# Reading an antibody interface with an HTH-type regulator, swap by swap

The target is an HTH-type transcriptional regulator from Cupriavidus necator: MHLSPLAHLLIAHLNELASHCGLTRTAGQILGLLYIAPRPLNADEIVFALNRSRSNISVGLKELDSWNLTQPSRTDVPRDRREYVRVPADVWISFRTLAAERKRREIDPAVAALRALRKEVGTGEDDAHLLARIDALLELLTLLGSWLDGMQRLDDEALRDAMRHGAAQERP

The starting antibody Fv, its heavy and light chains each numbered sequentially: VH: QVQLQESGPGLVKPSETLSLTCTVSGGSVSSSASLNTWIRQSPGKGLEWIGHIFGSDRTYYNPSLKSRLTISIDTSKTQFSLKLSSVTAADTAIYYCVRRESELDDIIWGQGTMVTVSS VL: DIQMTQSPSSLSASVGDRVTITCQASQDTLGSLNWYQQKPGKAPKLLIYDTDKLQTGVPSRFSGSGSGTDFTFTISSLQPEDIATYFCQHINLYGGAFGGGTKVEIK

This is the structural model for those sequences.
């Protein structure tokens, strides 16, 4: 495997996208590297490919595993007992995984916290404004979470169609 | 503790092949978890990465030297080697071998060996 | 084929001065940027790795910073033993390059 200057730039851009999805810089760089790699890589290769400490790479790989973004791969080479990792070639699998994990990590807890706060709001006139603001946030986050759950249940063709036509879907 | 020692001729004639060996003590040269590197330093070009071998057989070369360059490893002697063919005066430099193991953060340098290309 | 542009090529400063050296890469380094010190007749000595991490045994007056393509090496208070040439380096499995070096002298 040989990484061109374009490959370095691509990894940097993929890392920037991954950071907006909540991944650390090291995890995003590993994800980008694995996405463009033509084969699975072991941790030793990743250490040298990114020129990082072993501990940094281990933490980044554990993070990616906790997001379900990597898959083990062990059988590429006979007698090689090292653990290899890969990411799906199909970027839509990684997209779905990131969306599901962001919902689980961010949206679901926020909804739960707002529902708990809502139970503590009183019934006076001063409380009505606070309750209305909590309810507006709950409506937005609950709708977003349901929409994300619905998108996960679509097959790939239906998901692509929904994304192409989402803003244009205005009538029965 | 890992130590590196460069060895080879200090004088090479133009058009001939420069051949150097790095002897690794205190570690395994054939480890699949190691990166073994050649770097040179000349007054005209400063420090220059020549290339490296990862594990036993994966080589990576500076594009400017690639057509003349071979890096290899001898696991039976705990050594890795540099061959640079068709040398000119521009290849006169101090040559260093450098090693890192993936599980260790240390980067180990040899002492360097001077190679002069002269008639 | 990454190129490293280091400046200045030389500098003179007094003991106690703050010294700053910069390094610019022709492409994103992904944070893989090292700083070396070299004294005459010696192999380069690693001071800073991974942009800003201090190697074991290196005095805390040395530091590094930067990201992407732009990097800075700083000696917070120059000492007589810091007379040397300093180099930045980008290196990984696929290649590497060094800056041209900065010779640091005492006035």
């Amino acid at each position: 495997m040989h990484l061109s200057p374009l490959a370095h730039l691509l990894i940097a851009h993929l890392n920037e996208l991954a950071s907006h999805c909540g991944l650390t810089r090291t995890a995003g760089q590993i994800l980008g590297l694995l996405y463009i790699a033509p084969r699975p890589l072991n941790a030793d290769e990743i250490v040298f490919a990114l020129n990082r400490s072993r501990s940094n790479i281990s933490v980044g790989l554990k993070e990616l595993d906790s997001w379900n973004l990597t898959q083990p791969s062990r059988t590429d080479v006979p007698r090689d007992r090292r653990e290899y990792v890969r990411v799906p070639a199909d970027v839509w699998i990684s997209f779905r995984t990131l969306a599901a994990e962001r919902k689980r990590r961010e949206i679901d807890p926020a909804v739960a916290a707002l529902r708990a706060l809502r139970k503590e709001v009183g019934t006076g006139e001063d409380d009505a404004h606070l309750l209305a603001r909590i309810d507006a946030l709950l409506e937005l986050l609950t709708l977003l979470g349901s929409w994300l759950d619905g998108m996960q249940r679509l097959d790939d063709e239906a998901l692509r169609d929904a994304m192409r036509h989402g803003a244009a879907q205005e009538r029965p | 503790q890992v130590q590196l020692q460069e060895s080879g001729p200090g004088l090479v004639k133009p058009s001939e092949t420069l051949s150097l060996t790095c002897t690794v003590s205190g570690g395994s040269v054939s480890s699949s978890a190691s990166l073994n590197t050649w770097i040179r330093q000349s007054p005209g070009k400063g420090l220059e990465w020549i290339g490296h071998i990862f594990g036993s057989d994966r080589t990576y070369y500076n594009p400017s030297l690639k057509s003349r360059l071979t890096i290899s490893i001898d696991t039976s002697k705990t050594q890795f080697s540099l061959k640079l063919s068709s040398v000119t005066a521009a290849d006169t430099a101090i040559y260093y071998c450098v090693r890192r193991e993936s599980e260790l953060d240390d980067i180990i340098w040899g002492q360097g060996t001077m190679v002069t290309v002269s008639s | 084929d990454i190129q490293m542009t280091q400046s200045p090529s030389s500098l003179s400063a007094s003991v106690g001065d703050r010294v700053t050296i910069t390094c610019q890469a022709s492409q994103d380094t992904l944070g893989s940027l090292n700083w070396y010190q070299q004294k005459p007749g010696k192999a380069p000595k690693l001071l800073i790795y991974d942009t800003d991490k201090l190697q074991t045994g290196v005095p805390s007056r040395f530091s590094g910073s930067g990201s992407g393509t732009d990097f800075t090496f700083t000696i917070s208070s120059l000492q007589p033993e810091d007379i040397a040439t300093y180099f930045c380096q980008h290196i990984n499995l696929y290649g590497g390059a060094f800056g041209g070096g900065t010779k640091v002298e005492i006035k």

All structures and effects described here are a model's predictions, plausible but untested by experiment.

## Light G31D

Q: Light G31, in CDR-L1, only grazes target R25 and R52. How does a variant with aspartate here compare with the starting design?

A: The swap is predicted to be neutral, so the start remains the reference, meaning the best design so far. Light D31 and D28 both form salt bridges with target R25, but some heavy-chain contacts disappear, which may offset the gain.

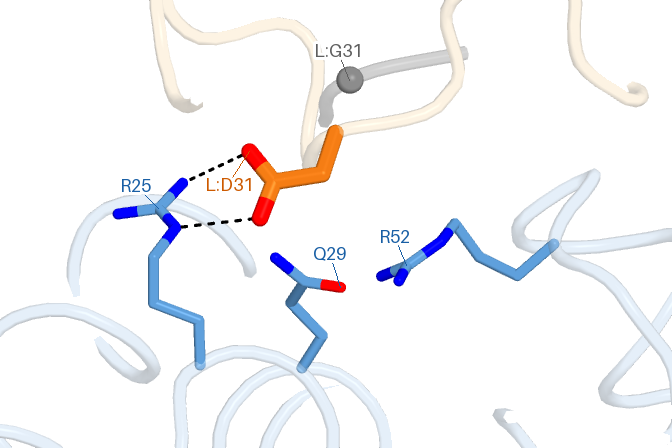
Light G31D with target R25, Q29 and R52, showing the old residue in gray, the new in orange and the target's in blue. Only one of the repeated predictions is pictured each time, with dashes for its possible hydrogen bonds; some don't hold up in repeat predictions, and the text doesn't count them.

## Light I91S

Q: Light I91, in CDR-L3, hydrogen-bonds to target N51 through its backbone. What happens with serine?

A: The calculation strongly disfavors this variant and finds no reliable binding pose. Serine has the same backbone groups, so the isoleucine side chain probably helps hold the loop in position.

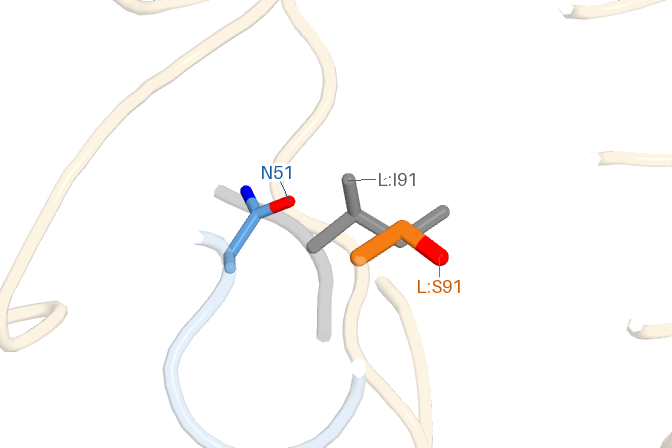
Light I91S beside target N51.

## Heavy R100K

Q: Heavy R100, in CDR-H3, rests against target F48 and hydrogen-bonds to target N51 and the R52 backbone. How does lysine fare?

A: It is predicted to be damaging. Lysine keeps the contact with target F48 but makes neither hydrogen bond. Positive charge alone seems insufficient without arginine's broad, branched set of donors.

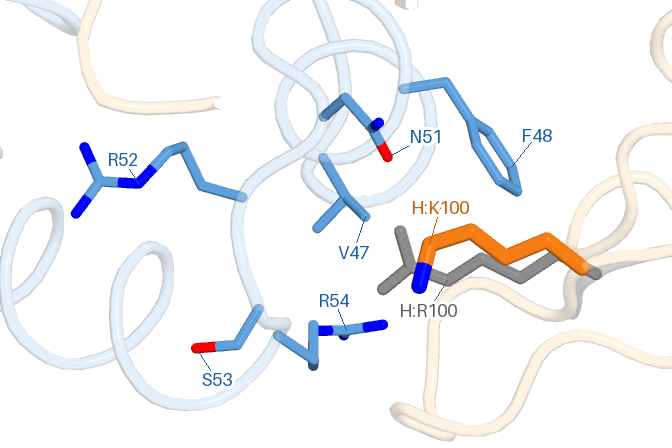
Heavy R100K with target F48, N51, R52 and their neighbors.

## Heavy S102M

Q: Heavy S102, in CDR-H3, hydrogen-bonds to target D44 and R54 and lies against D44, V47 and F48. What does methionine do here?

A: The calculation disfavors it. Methionine touches all of these target residues but loses the hydrogen bonds, suggesting that nonpolar bulk is a poor substitute for a small hydroxyl beside charged groups.

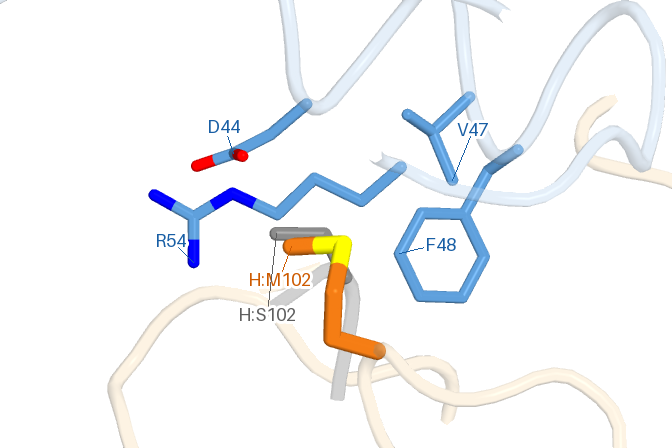
Heavy S102M among target D44, V47, F48 and R54.

## Heavy L35S, F54I and E101D

Q: Heavy L35 (CDR-H1) contacts target F48, heavy F54 (CDR-H2) covers target D44, E45 and F48, and heavy E101 (CDR-H3) just brushes that same F48. What follows from swapping all three?

A: The combination is predicted to be highly deleterious, and the model cannot place the antibody with confidence. Reduced hydrophobic cover around target F48 is a plausible cause, though no single swap can be blamed.

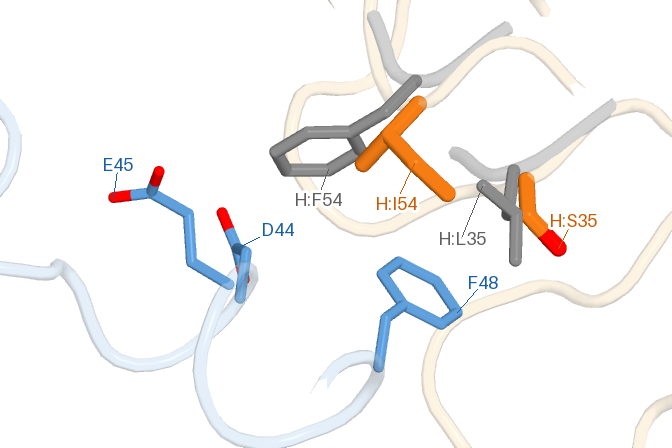
Heavy F54I and L35S, laid onto the reference pose, with target D44, E45 and F48.

## Heavy S102G and D105G with light G31I

Q: Heavy S102 bonds to target D44 and R54, heavy D105 (CDR-H3) skims target S53 and R54, and light G31 grazes target R25 and R52. How do two glycines and an isoleucine compare?

A: Together they are strongly disfavored by the calculation, and no dependable pose emerges. The glycines might loosen CDR-H3, or isoleucine might crowd CDR-L1, but these effects cannot be separated.

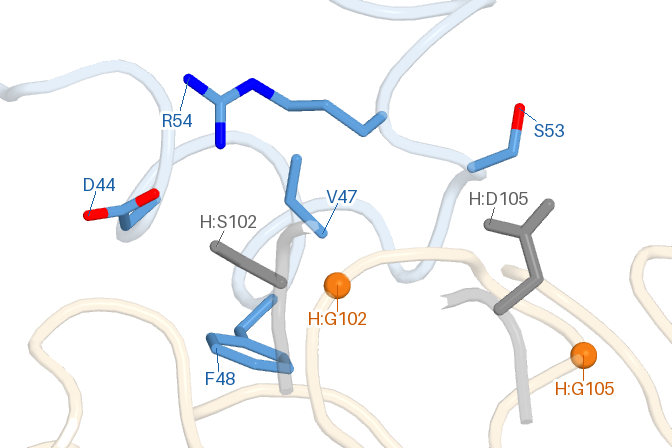
Heavy S102G and D105G, laid onto the reference pose, with target D44, V47, F48, S53 and R54.

## Heavy S102R

Q: Heavy S102 has an acidic partner, target D44, and a basic one, target R54. What is the effect of arginine?

A: It is predicted to be severely damaging, leaving the complex without a trustworthy arrangement. Arginine could in principle pair with target D44, but it is probably too large here and may be repelled by target R54.

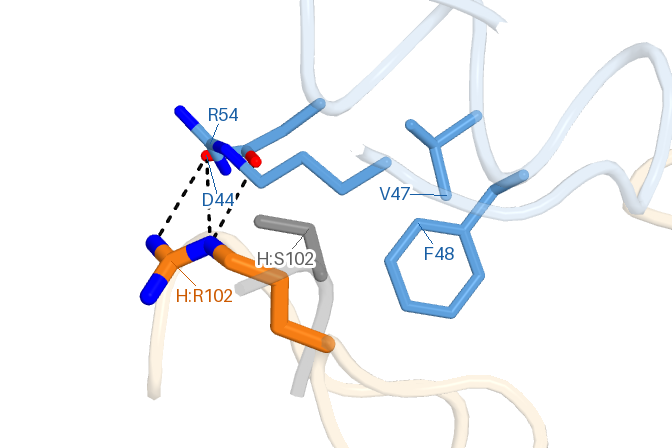
Heavy S102R with target D44, V47, F48 and R54.

## Heavy S34T

Q: Heavy S34, in CDR-H1, makes only glancing contact with target F48. How does threonine, with its extra methyl group, fare?

A: The swap is predicted to be deleterious. Threonine touches target F48 just as faintly, so the contacts do not explain the result.

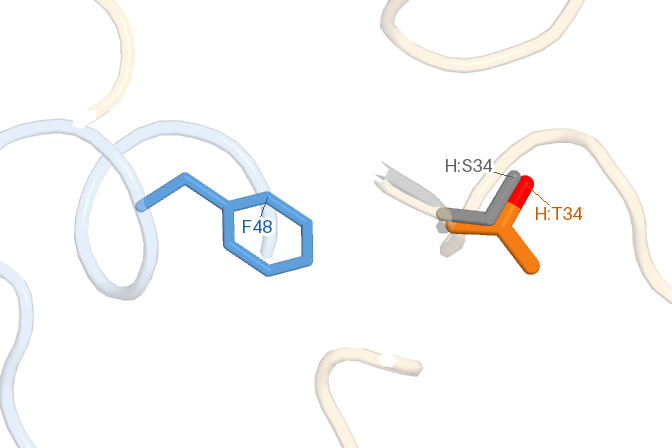
Heavy S34T near target F48.

## Heavy R58D

Q: Heavy R58, in CDR-H2, forms a salt bridge with target E45 while lying near the positively charged target R39. What does reversing its charge do?

A: The reversal is predicted to be advantageous, and this variant becomes the reference. Heavy D58 gives up the salt bridge to rest against target H2 and hydrogen-bond with it. Elsewhere, heavy D105 bonds to the target R54 backbone and light D28 pairs with target R25. Relief of the repulsion from target R39 probably contributes alongside these contacts.

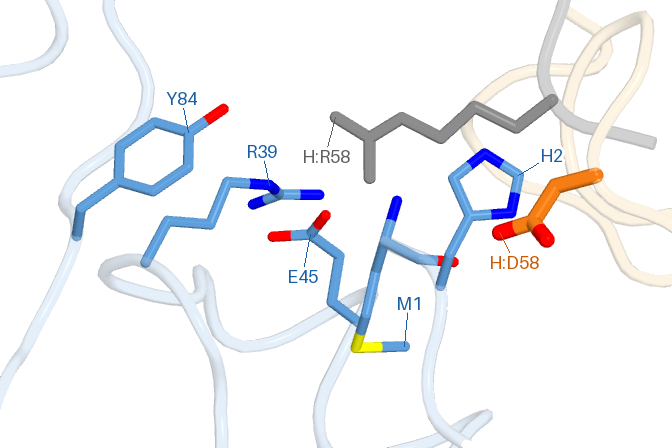
Heavy R58D with target M1, H2, R39, E45 and Y84.

## Light L30F

Q: Light L30, in CDR-L1, sits against target H8, I11, A12 and Q29. How does the larger phenylalanine compare?

A: The calculation strongly disfavors it. The ring keeps those contacts and reaches target L50, but hydrogen bonds from light N92 to target H8 and from heavy D105 to target R54 are lost. The added bulk may shift the interface enough to break them.

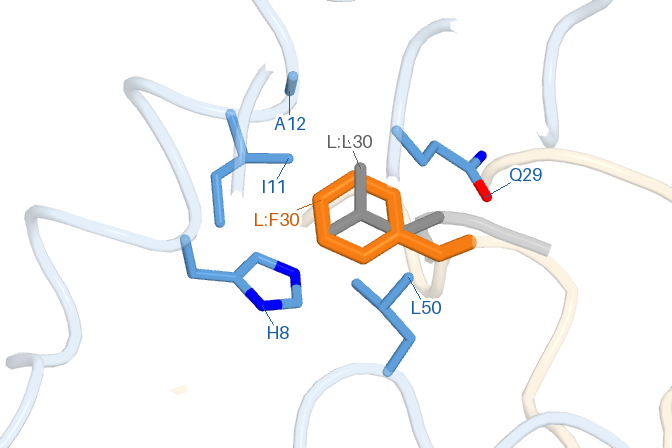
Light L30F among target H8, I11, A12, Q29 and L50.

## Heavy D57S

Q: Heavy D57, in CDR-H2, has no consistent contact with the target. What happens when it becomes serine?

A: This is predicted to be damaging. Serine has no lasting target contact either, while distant contacts are both gained and lost. An indirect effect on loop shape is possible, but the cause is unclear.

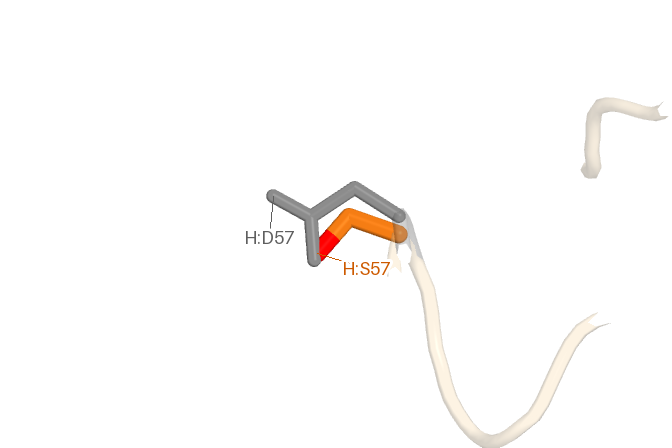
Heavy D57S, with the reference binder laid onto the variant's pose and no target residue near enough to draw.

## Heavy E103K with light S32H and I91A

Q: Heavy E103 (CDR-H3) lightly touches target R54. Light S32 (CDR-L1) contacts target N51 and bonds to its backbone, while the light I91 backbone bonds to the same residue. How does the triple swap fare?

A: It is predicted to be highly deleterious, with no credible pose. Disturbance around target N51 would fit the light I91S result, although the charge reversal in CDR-H3 could also contribute.

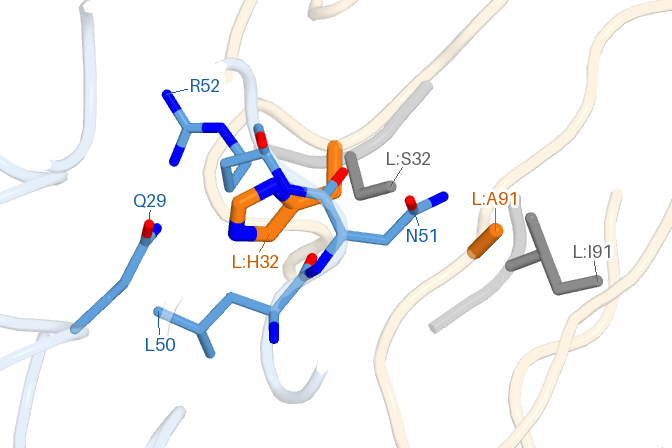
Light S32H and I91A, laid onto the reference pose, with target Q29, L50, N51 and R52.

## Light Y94W

Q: Light Y94, in CDR-L3, lies against target L3, A7, H8 and A49. What does tryptophan do here?

A: It is favored by the calculation and joins heavy R58D in the reference. Light W94 contacts target L3, P5, A7, H8, I11 and L33 and hydrogen-bonds to the target S4 backbone. Its broader ring probably fills this largely hydrophobic patch more completely.

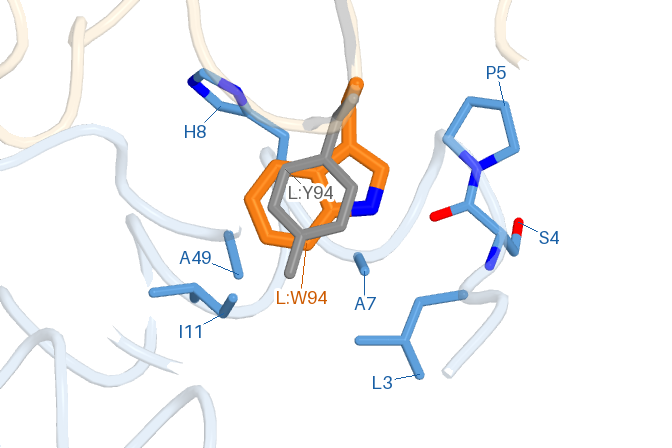
Light Y94W with target L3, S4, P5, A7, H8, I11 and A49.

## Heavy L35T

Q: Heavy L35 leans on target F48. How does the smaller, more polar threonine compare?

A: It is predicted to be tolerated, with no clear gain, so the reference keeps leucine. Threonine still meets target F48, perhaps through its methyl group, and heavy D58 and Y60 gain bonds to the target M1 backbone.

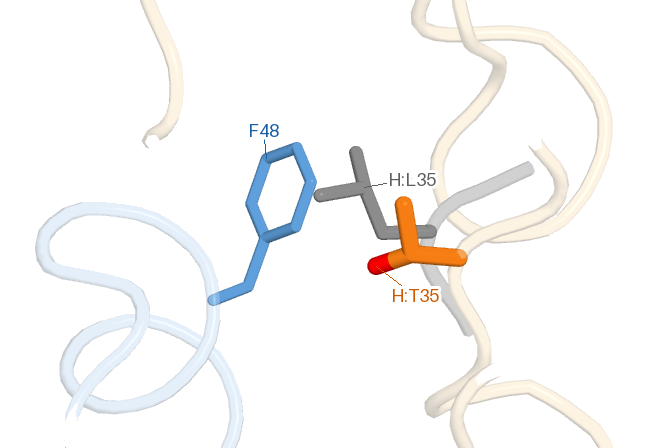
Heavy L35T beside target F48.

## Heavy E101D and L104S with light G31D

Q: In CDR-H3, heavy E101 brushes target F48 and heavy L104 has no stable target contact. Light G31 now grazes target Q29 and R52. What do these swaps do together?

A: The combination is predicted to be beneficial, and all three enter the reference. Light D31 forms a salt bridge with target R25 and a hydrogen bond with target Q29, while heavy D101 and S104 only skim target F48 and R54, respectively. The polar contacts may help, but light G31D alone is neutral in the starting design, so the credit belongs to the set.

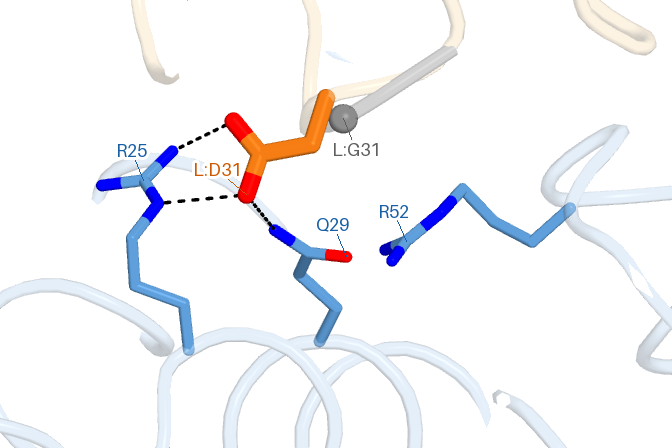
Light G31D with target R25, Q29 and R52.

## Heavy D105Q

Q: Heavy D105 touches target S53 and hydrogen-bonds to the target R54 backbone. What is the effect of glutamine?

A: The prediction is neutral, and aspartate stays. Glutamine loses those contacts but settles against target R54, which may be a roughly even exchange.

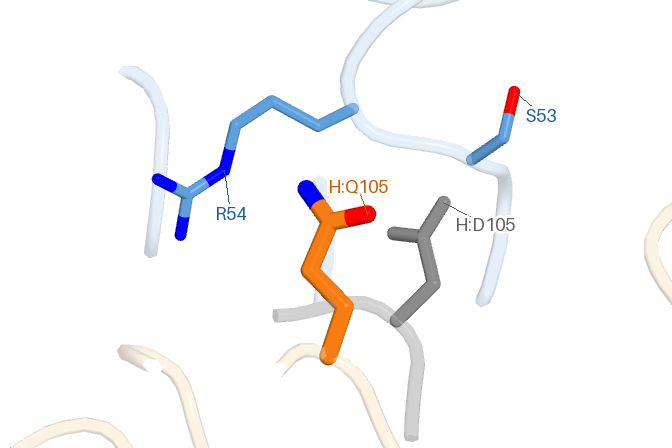
Heavy D105Q with target S53 and R54.

## Light N92K

Q: Light N92, in CDR-L3, hydrogen-bonds to target H8 and touches target L50. How does lysine fare?

A: It is strongly disfavored by the calculation. Lysine lies against target H8 without the hydrogen bond, and heavy D58 loses its hold on target H2. A long, charged side chain probably fits poorly in the short amide's place and may displace the target's N-terminal segment.

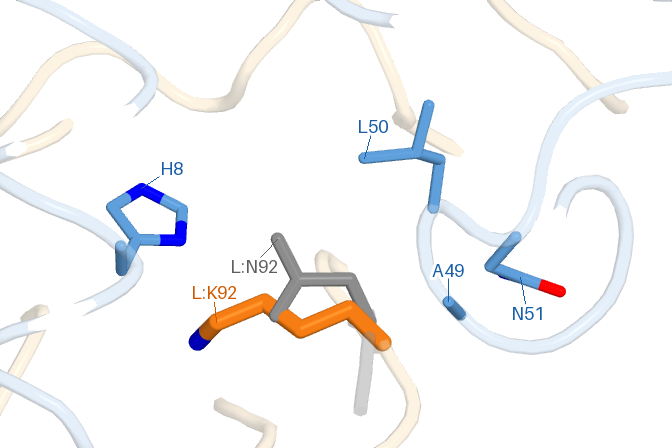
Light N92K with target H8, A49, L50 and N51.

## The resulting design

The best design carries heavy R58D, E101D and L104S with light G31D and Y94W. The calculation strongly favors it over the start, and its interface is modelled with confidence.

Its sequence: VH: QVQLQESGPGLVKPSETLSLTCTVSGGSVSSSASLNTWIRQSPGKGLEWIGHIFGSDDTYYNPSLKSRLTISIDTSKTQFSLKLSSVTAADTAIYYCVRRDSESDDIIWGQGTMVTVSS VL: DIQMTQSPSSLSASVGDRVTITCQASQDTLDSLNWYQQKPGKAPKLLIYDTDKLQTGVPSRFSGSGSGTDFTFTISSLQPEDIATYFCQHINLWGGAFGGGTKVEIK

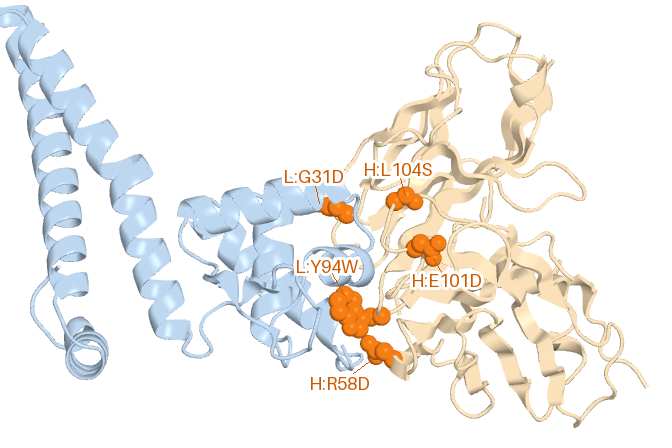
The whole final complex, with the target pale blue, the binder pale orange and side chains that differ from the start as orange spheres.

## What this target wants from a binder

On the light chain, the predictions favor hydrophobic side chains of fitting size around target H8 and I11: a broad tryptophan at light 94, but leucine rather than phenylalanine at light 30. They also favor a short amide at light 92 for bonding to target H8, and isoleucine at light 91, whose backbone meets target N51. Aspartate at light 31 complements target R25, though a predicted gain appears only in combination.

On the heavy chain, they favor arginine at 100 for target N51 and R52, a small serine at 102 beside target D44 and R54, and aspartate over arginine at 58, near target H2 and R39. Heavy F54 and L35 cover target F48, with threonine tolerated at heavy 35, as is glutamine at heavy 105.

The predictions argue against bulk at heavy 102, lysine at heavy 100 or light 92, and extra packing that costs hydrogen bonds. They also favor keeping heavy S34 and D57, so a residue with little target contact is not necessarily free to change.